The starting design is a nanobody that sits against the helices and strands of a DUF2110 family protein from a Nitrososphaeria archaeon, possibly a single domain of it. Every structure and every effect on binding described here is computed, not measured.

Target: MLVIWVPGEKHDKVLSRILSDDLASRASVISRDAKLLTGREGYYIRVMGTEEQETRAKELVGEDGRVVTGAELEEVVKALKEEDERSLSGMGLLFGGG

Starting design: QVQLQESGGGLVQPGGSLRLSCAASGRTSGTIATSWFRQAPGKEREFVAVALWGSGSTFYADSVQGRFTVSRDDAKNTVYLQMNSLKPEDTAVYYCAIEIEIGALGSIRYWGQGTQVTVSS

Modelled complex:
């Protein structure tokens, strides 16, 4: 799994490169406003695929973003997991809550 | 799931114009991008253009920059590729693709079946 942070002005450029590349675009790609996940400015782009696909995506980012690691990566992963849990609950997997 | 149908291809003289259409049917909520690719005989498929859904930003391969334009009609759930100043080198089967995000689970790409564009004097 690869998570990239990009400044807001670079988001469309980086996302388009990944989606335009024949190898990287075969990976699963999502992006999120960083403020909503961790309170930071900018965007996170998560690329999930084979090692080759993720390596290619990292190359395409170049100097326009940074690879997210450590505690920041843990925050992003946790926030995305919580987002999915809320979406599944809202879509009809309701358990005696509330 | 999504089905894509390209149309508008054909035979055109060099310097001419064509407009390709990519009509989407099925569930398209969560669309993040629509792209055009092309493949000439004996060559690898290559990127032509992409339109990002959220921002409306468009990006083009260097070989078509300034000649091709992507646009969309949300009411018809259709994306267009306007191709101007066509050259013999533009001869290919053109494919549209749609990238759809399903929450934080990931994304899925769907492809159309393609439409032939032939530029010949």
């Amino acid at each position: 799994m690869l998570v990239i942070w990009v400044p807001g002005e670079k988001h469309d450029k980086v996302l388009s490169r990944i989606l335009s590349d024949d190898l990287a675009s075969r990976a699963s790609v999502i992006s999120r406003d960083a403020k909503l996940l961790t309170g930071r400015e900018g965007y996170y782009i998560r690329v999930m695929g084979t090692e080759e696909q993720e390596t290619r995506a990292k190359e395409l980012v170049g100097e326009d973003g940074r690879v997210v690691t450590g505690a920041e990566l843990e925050e992003v992963v946790k926030a995305l997991k919580e987002e999915d849990e809320r979406s599944l609950s809202g879509m009809g997997l309701l358990f005696g809550g509330g | 799931q999504v089905q894509l149908q390209e149309s508008g291809g054909g035979l055109v003289q060099p310097g001419g114009s064509l407009r390709l259409s990519c009509a989407a049917s099925g569930r398209t909520s969560g669309t993040i991008a629509t792209s055009w690719f092309r493949q000439a005989p004996g060559k690898e498929r290559e990127f032509v253009a992409v339109a990002l859904w959220g921002s409306g930003s468009t990006f083009y391969a260097d070989s078509v920059q300034g000649r091709f334009t992507v646009s969309r009609d949300d009411a018809k759930n259709t994306v267009y590729l306007q191709m101007n100043s066509l050259k013999p080198e533009d001869t290919a089967v053109y494919y549209c693709a749609i990238e759809i995000e399903i929450g934080a689970l990931g994304s899925i790409r769907y492809w159309g079946q393609g439409t032939q564009v032939t530029v010949s004097s």

Numbering runs sequentially along each chain and follows no antibody scheme. In the binder's CDR2, Leu52, Ser55, Ser57 and Phe59 gather on the target helix around Asp12. Framework Phe47 rests on target Ser20, and framework Arg45 pairs with target Asp22. CDR3 reaches from target Leu19 along the strand from Ser28 to Arg32, and on to Arg46 and the helix bearing Leu80 and Asp84. Each candidate is made from the best design so far, called the parent.

The first candidate combines Glu101Val, Ser107Asn and Arg109Phe in CDR3, and scores far below the starting design. It cannot be placed reliably, so its contacts are unknown. Valine cannot keep the salt bridge from Glu101 to target Arg32, nor phenylalanine the hydrogen bonds from Arg109 to target Leu19 and Ser25. Either loss could contribute.

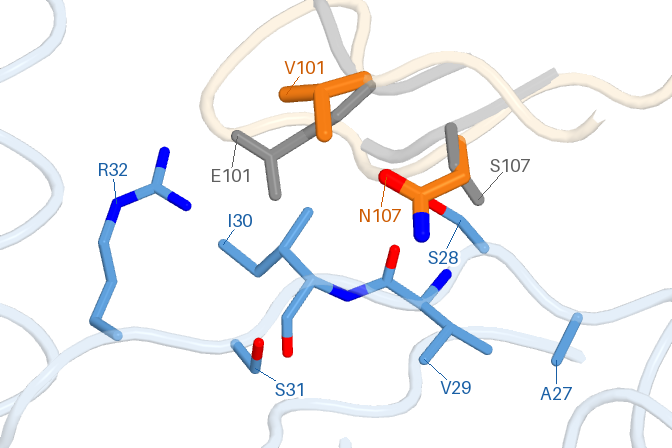
Glu101Val and Ser107Asn are overlaid on the parent's pose along target Ala27 to Arg32, with old side chains gray, new ones orange and target residues blue. These views use one predicted model apiece and draw its polar contacts as dashes; the text goes by what most predictions agree on, which may be fewer bonds.

Leu52Phe, in CDR2, is much less likely to bind, by the model. Leucine fits against target Asp12 and Leu15, whereas the variant finds no dependable placement. The ring may be the wrong size or shape for that spot.

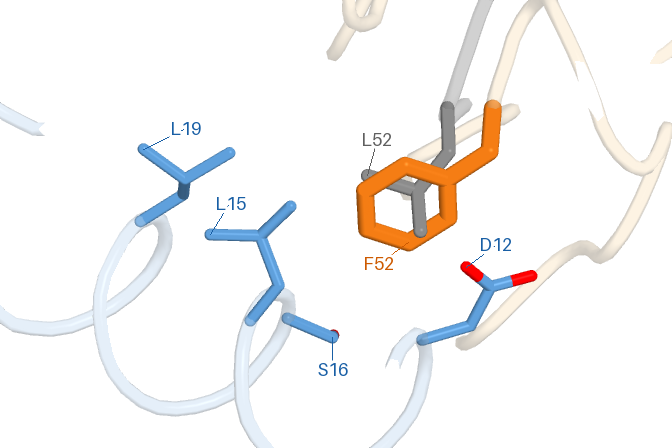
Leu52Phe is shown with target Asp12, Leu15, Ser16 and Leu19.

Leu105Lys, in CDR3, is predicted to boost binding greatly. Leucine merely lies against target Asp84. Lysine keeps that packing, adds a salt bridge to the carboxylate and gains a backbone hydrogen bond to target Arg46. Matching the acidic residue with a positive charge plausibly explains the gain, and this candidate becomes the parent.

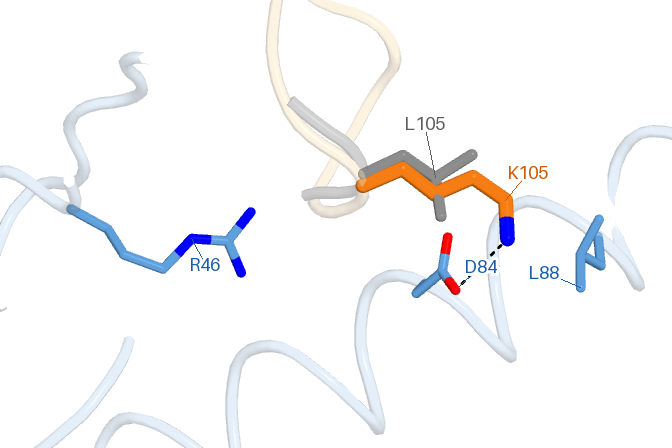
Leu105Lys is shown with target Arg46, Asp84 and Leu88.

With Phe59Leu, the modelled interaction gets far weaker. The parent's CDR2 ring covers target Asp12, Lys13 and Ser16. The smaller leucine may cover too little of that helix in this background, though the pose is too uncertain to tell.

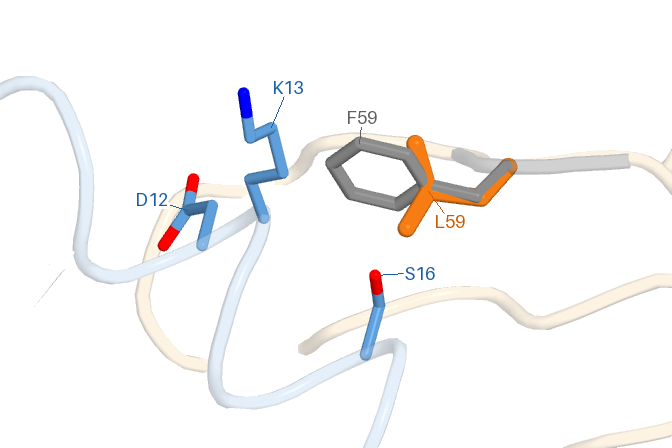
Phe59Leu is overlaid on the parent's pose beside target Asp12, Lys13 and Ser16.

Ala104Ser, in CDR3, scores below the parent. Serine retains alanine's backbone hydrogen bond to target Arg46 and its packing against Leu80, and adds hydrogen bonds to target Asp84 and the Leu80 backbone. The contacts do not explain the drop, although partly burying a hydroxyl can cost more than its bonds repay.

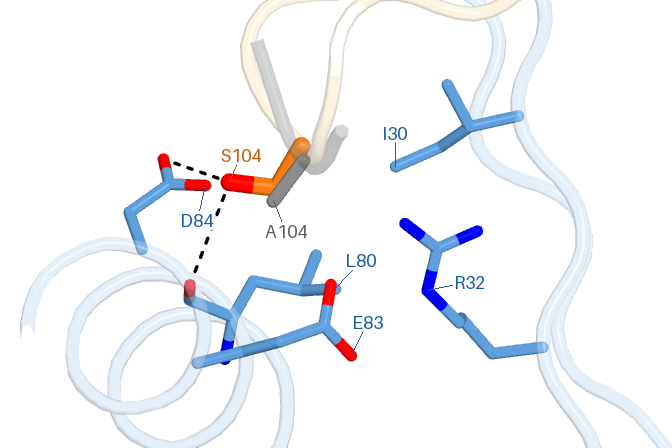
Ala104Ser is shown among target Leu80, Glu83 and Asp84.

Leu52Pro is predicted to destabilize the complex severely. No trustworthy pose emerges. Proline lacks leucine's reach toward target Asp12 and Leu15, and its constrained backbone may also distort CDR2.

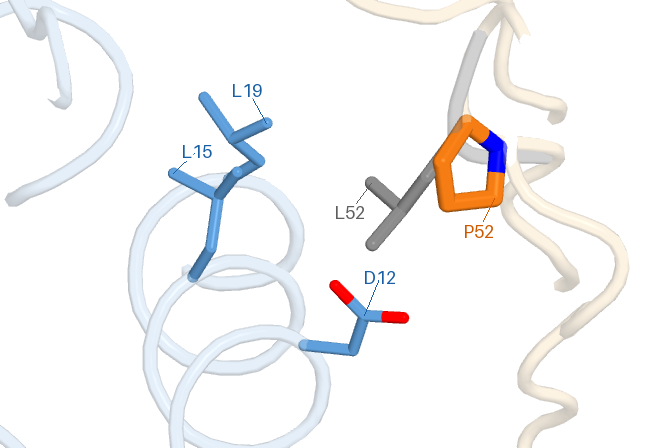
Leu52Pro is overlaid on the parent's pose near target Asp12, Leu15 and Leu19.

Glu99Arg, Gly103Ser and Lys105Leu together make the modelled interaction stronger. Glu99 only touches target Leu19, while arginine also reaches Val29 and hydrogen-bonds to the target backbone at Ser25 and Ala27. Its long chain and several donors suit backbone carbonyls, and this may outweigh the losses. Those include the salt bridge from position 105 to target Asp84 and the backbone bond from position 103 to target Arg32. No mutation is isolated here, and all three carry forward.

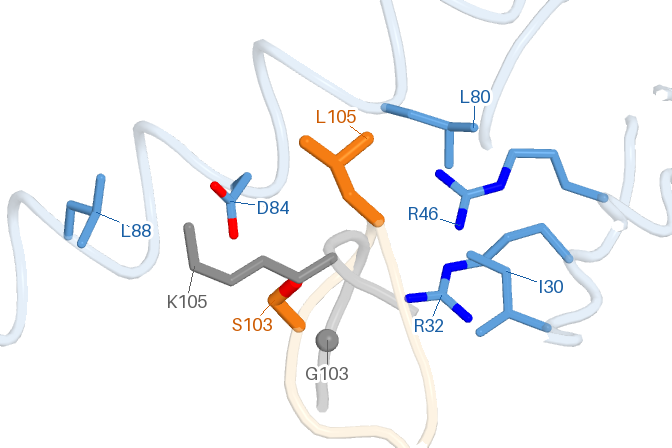
Lys105Leu and Gly103Ser are shown with target Ile30, Arg32, Arg46 and Asp84.

The candidate with Gly54Glu, Phe59Leu and Leu105Lys scores above that parent and replaces it. Position 54 makes no lasting target contact before or after. Leu59 keeps only target Ser16 of the ring's partners, and binder Val50 now joins it there. Lys105 restores packing against target Asp84, though without a salt bridge, while binder Ser103 gains a hydrogen bond to Asp84 and binder Ala104 regains its backbone bond to target Arg46. A better seated CDR3 may be the reason. Phe59Leu, so costly alone earlier, is tolerated in this company.

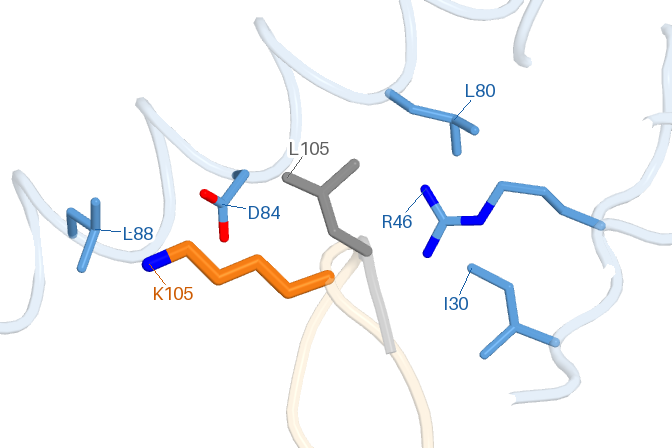
Leu105Lys is shown near target Arg46, Leu80 and Asp84.

Ser57Ile, Leu59His and Gly106Leu are predicted to diminish binding sharply. Ile57 still meets target Asp12, but His59 only grazes Ser16 and Ser20, and Leu106 gains no real hold on the target strand. The binder shifts, losing the salt bridge from its Arg45 to target Asp22 and the contact of its Val50 with target Ser16. The added bulk may be what displaces it.

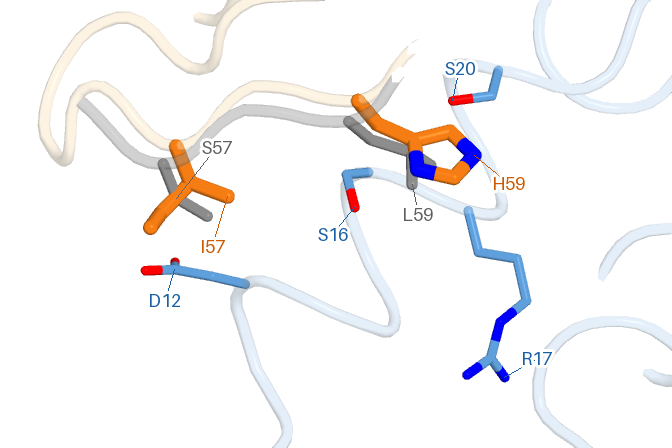
Leu59His and Ser57Ile are shown with target Asp12, Ser16, Arg17 and Ser20.

With Leu59Asn, Glu101Trp and Ala104Tyr, the design is far less likely to bind, by the model. Asn59 trades packing against target Ser16 for a hydrogen bond to Ser20. Trp101 lies against target Ile30 and Arg32 but cannot form glutamate's salt bridge, and Tyr104 spreads over target Leu80, Lys81 and Asp84. Binder Arg45 loses its salt bridge too, so the extra aromatic surface seems a poor exchange for the charge pairs.

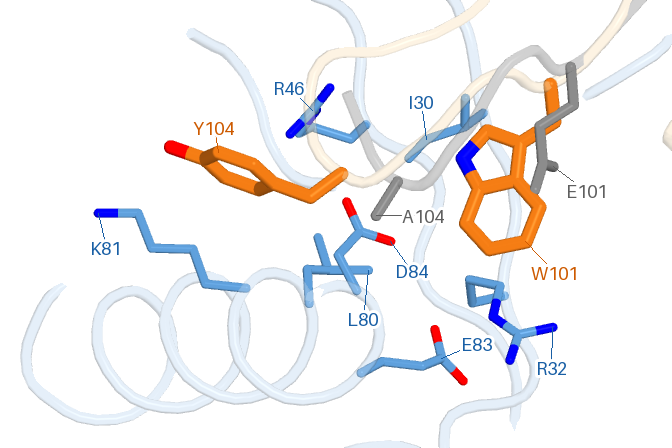
Ala104Tyr and Glu101Trp are shown with target Ile30, Arg32, Leu80, Lys81 and Asp84.

Leu52Gly, Ser55Val and Arg99Gly score far below the parent. The pose is unreliable, but the mutations remove the side chains that pack against target Leu15, hydrogen-bond to Asp12 and hold the backbone at Ser25 and Ala27. Their separate costs are unknown.

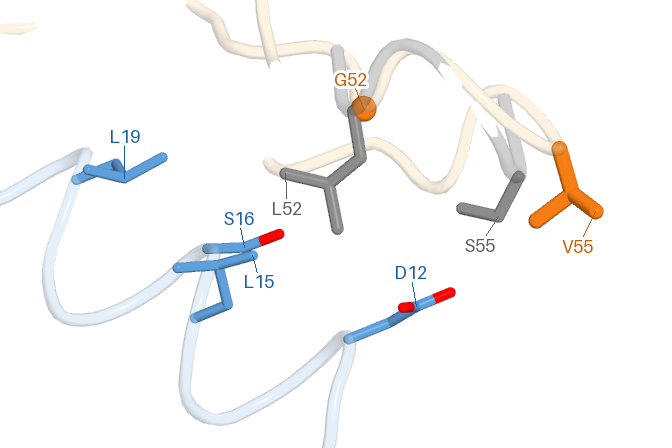
Ser55Val and Leu52Gly are overlaid on the parent's pose by target Asp12 and Leu15.

Ala104Pro, Ser107Asn and Ile108Ala are predicted to destabilize the complex greatly. Pro104 gives up alanine's backbone bond to target Arg46 and its packing against Leu80 and Glu83, and binder Arg45 parts from target Asp22. Asn107 preserves serine's bonds to target Ser28 and Val29, and position 108 has no steady contact either way. Proline is thus the likeliest cause, though it is not tested alone.

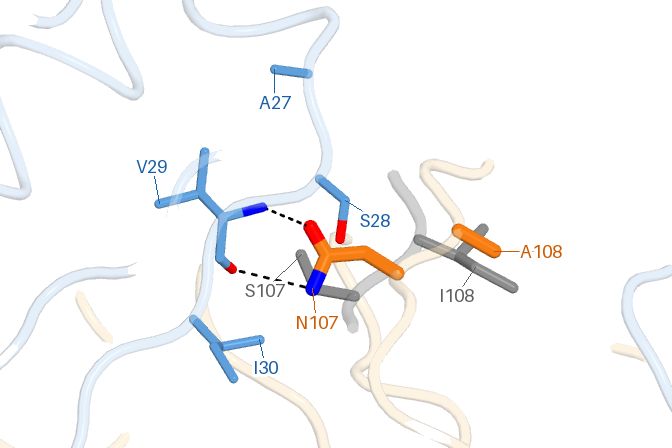
Ser107Asn and Ile108Ala are shown beside target Ala27 to Ile30.

Ser103Gly, Lys105Leu and Ile108Val leave predicted binding about the same, and the parent stays. Gly103 exchanges a hydrogen bond to target Asp84 for a backbone bond to Arg32. Leu105 keeps lysine's contacts and adds a backbone bond to target Asp84, while Val108 stays off the interface. The trades appear to balance, so lysine's advantage at 105 seems to depend on its surroundings.

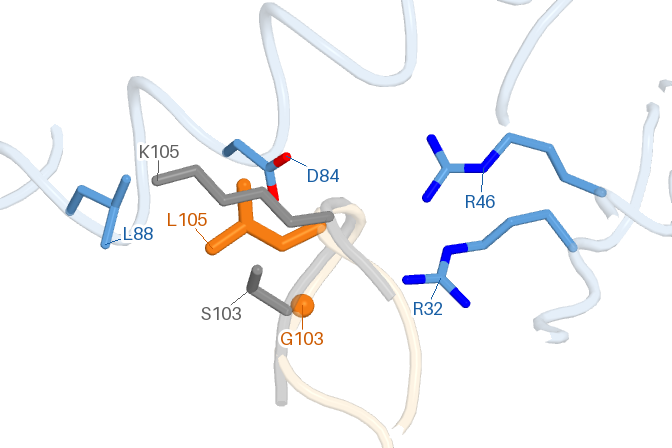
Lys105Leu and Ser103Gly are shown with target Arg32, Arg46 and Asp84.

Under Leu52Val, Ser55Asn and Ser103Thr, the modelled interaction gets much weaker. Val52 reaches target Leu15 but no longer Asp12, and binder Ala104 loses touch with target Glu83. Asn55 and Thr103 keep the hydrogen bonds to target Asp12 and Asp84, respectively. Shortening residue 52 may matter, but these modest changes do not fully explain so large a drop.

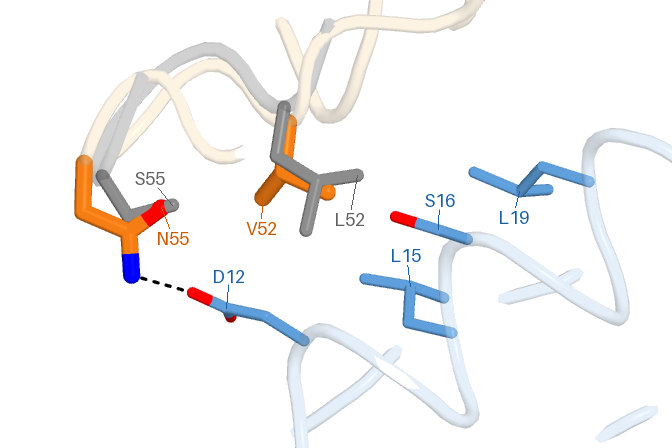
Leu52Val and Ser55Asn are shown with target Asp12, Leu15, Ser16 and Leu19.

Ala104Glu scores about level with the parent and is not kept. Glutamate leaves alanine's partners, target Arg46, Leu80 and Glu83, for Leu88, while binder Ser103 and Lys105 lose their contacts with target Asp84. The contacts do not explain why this costs so little.

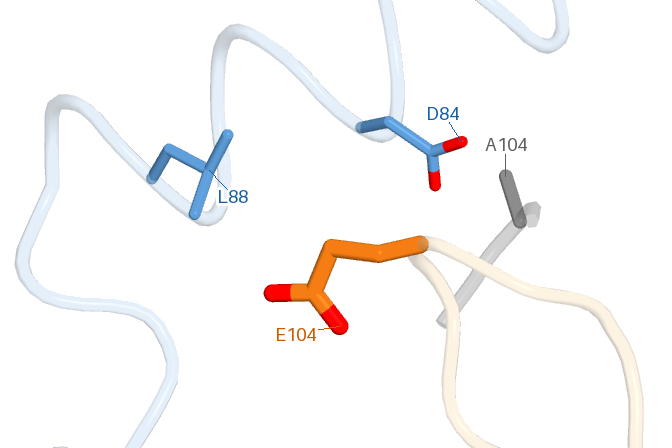
Ala104Glu is shown by target Asp84 and Leu88, with the parent overlaid on the new pose.

Glu101Asp is about as likely to bind as the parent, by the model, and is not carried forward. The shorter acid keeps the salt bridge to target Arg32. It loses packing against target Ile30, which binder Ile32 picks up, and no longer sits near the like charge of target Glu83. Charge seems to matter more than length here.

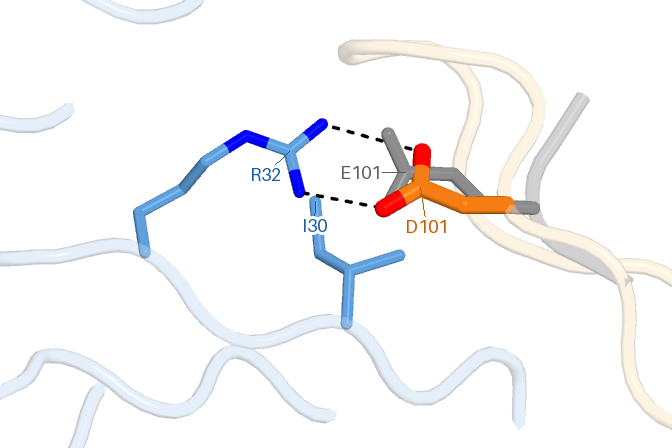
Glu101Asp is shown with target Ile30 and Arg32.

Ser57Ala, Gly106Ser and Ser107Ala are predicted to diminish binding greatly. Contacts at 57 and 106 hardly change, but Ala107 lacks the hydroxyl that bonds to the backbone of target Val29. Binder Arg99 also loses its packing against Val29, and binder Ser103 its bond to target Asp84. That hydroxyl may help hold CDR3 on the strand, although losing glycine's flexibility at 106 could also count.

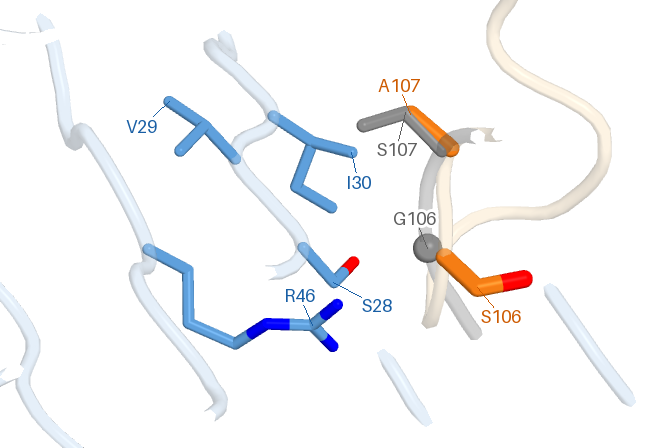
Ser107Ala and Gly106Ser are shown with target Ser28, Val29, Ile30 and Arg46.

The best design overall is the eighth candidate, which carries Gly54Glu, Phe59Leu, Glu99Arg, Gly103Ser and Leu105Lys relative to the start. It is predicted to bind far better than the starting design, and its interface is modelled with confidence.

Final design: QVQLQESGGGLVQPGGSLRLSCAASGRTSGTIATSWFRQAPGKEREFVAVALWESGSTLYADSVQGRFTVSRDDAKNTVYLQMNSLKPEDTAVYYCAIRIEISAKGSIRYWGQGTQVTVSS

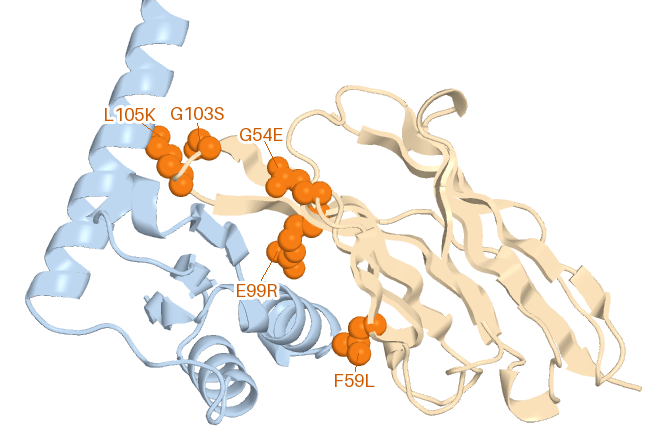
The whole final complex is shown with the target pale blue, the binder pale orange and the side chains that differ from the start as orange spheres.

Against this target, the predictions favor a CDR3 that offers polar partners to both backbone and charged side chains. That means arginine at 99 for the target backbone at Ser25 and Ala27, an acid of either length at 101 for target Arg32, and serine at 107 for the strand at Ser28 and Val29. Near target Asp84, serine at 103 with lysine at 105 does well, though a variant with glycine and leucine there does about equally. Position 104 accepts alanine or glutamate, while serine scores lower.

On the helix around target Asp12, the predictions favor keeping binder Leu52, since every candidate that replaces it falls far behind. It is supported by a hydrogen-bond donor at 55 and a hydrophobic residue at 59, whose best size may depend on the background. Framework Arg45 and Phe47 meet the target but are never varied. The changes to avoid, mostly judged from combined mutations, are prolines at 52 or 104, bulky hydrophobic groups at 101, 104 or 106, and those that pull binder Arg45 away from target Asp22.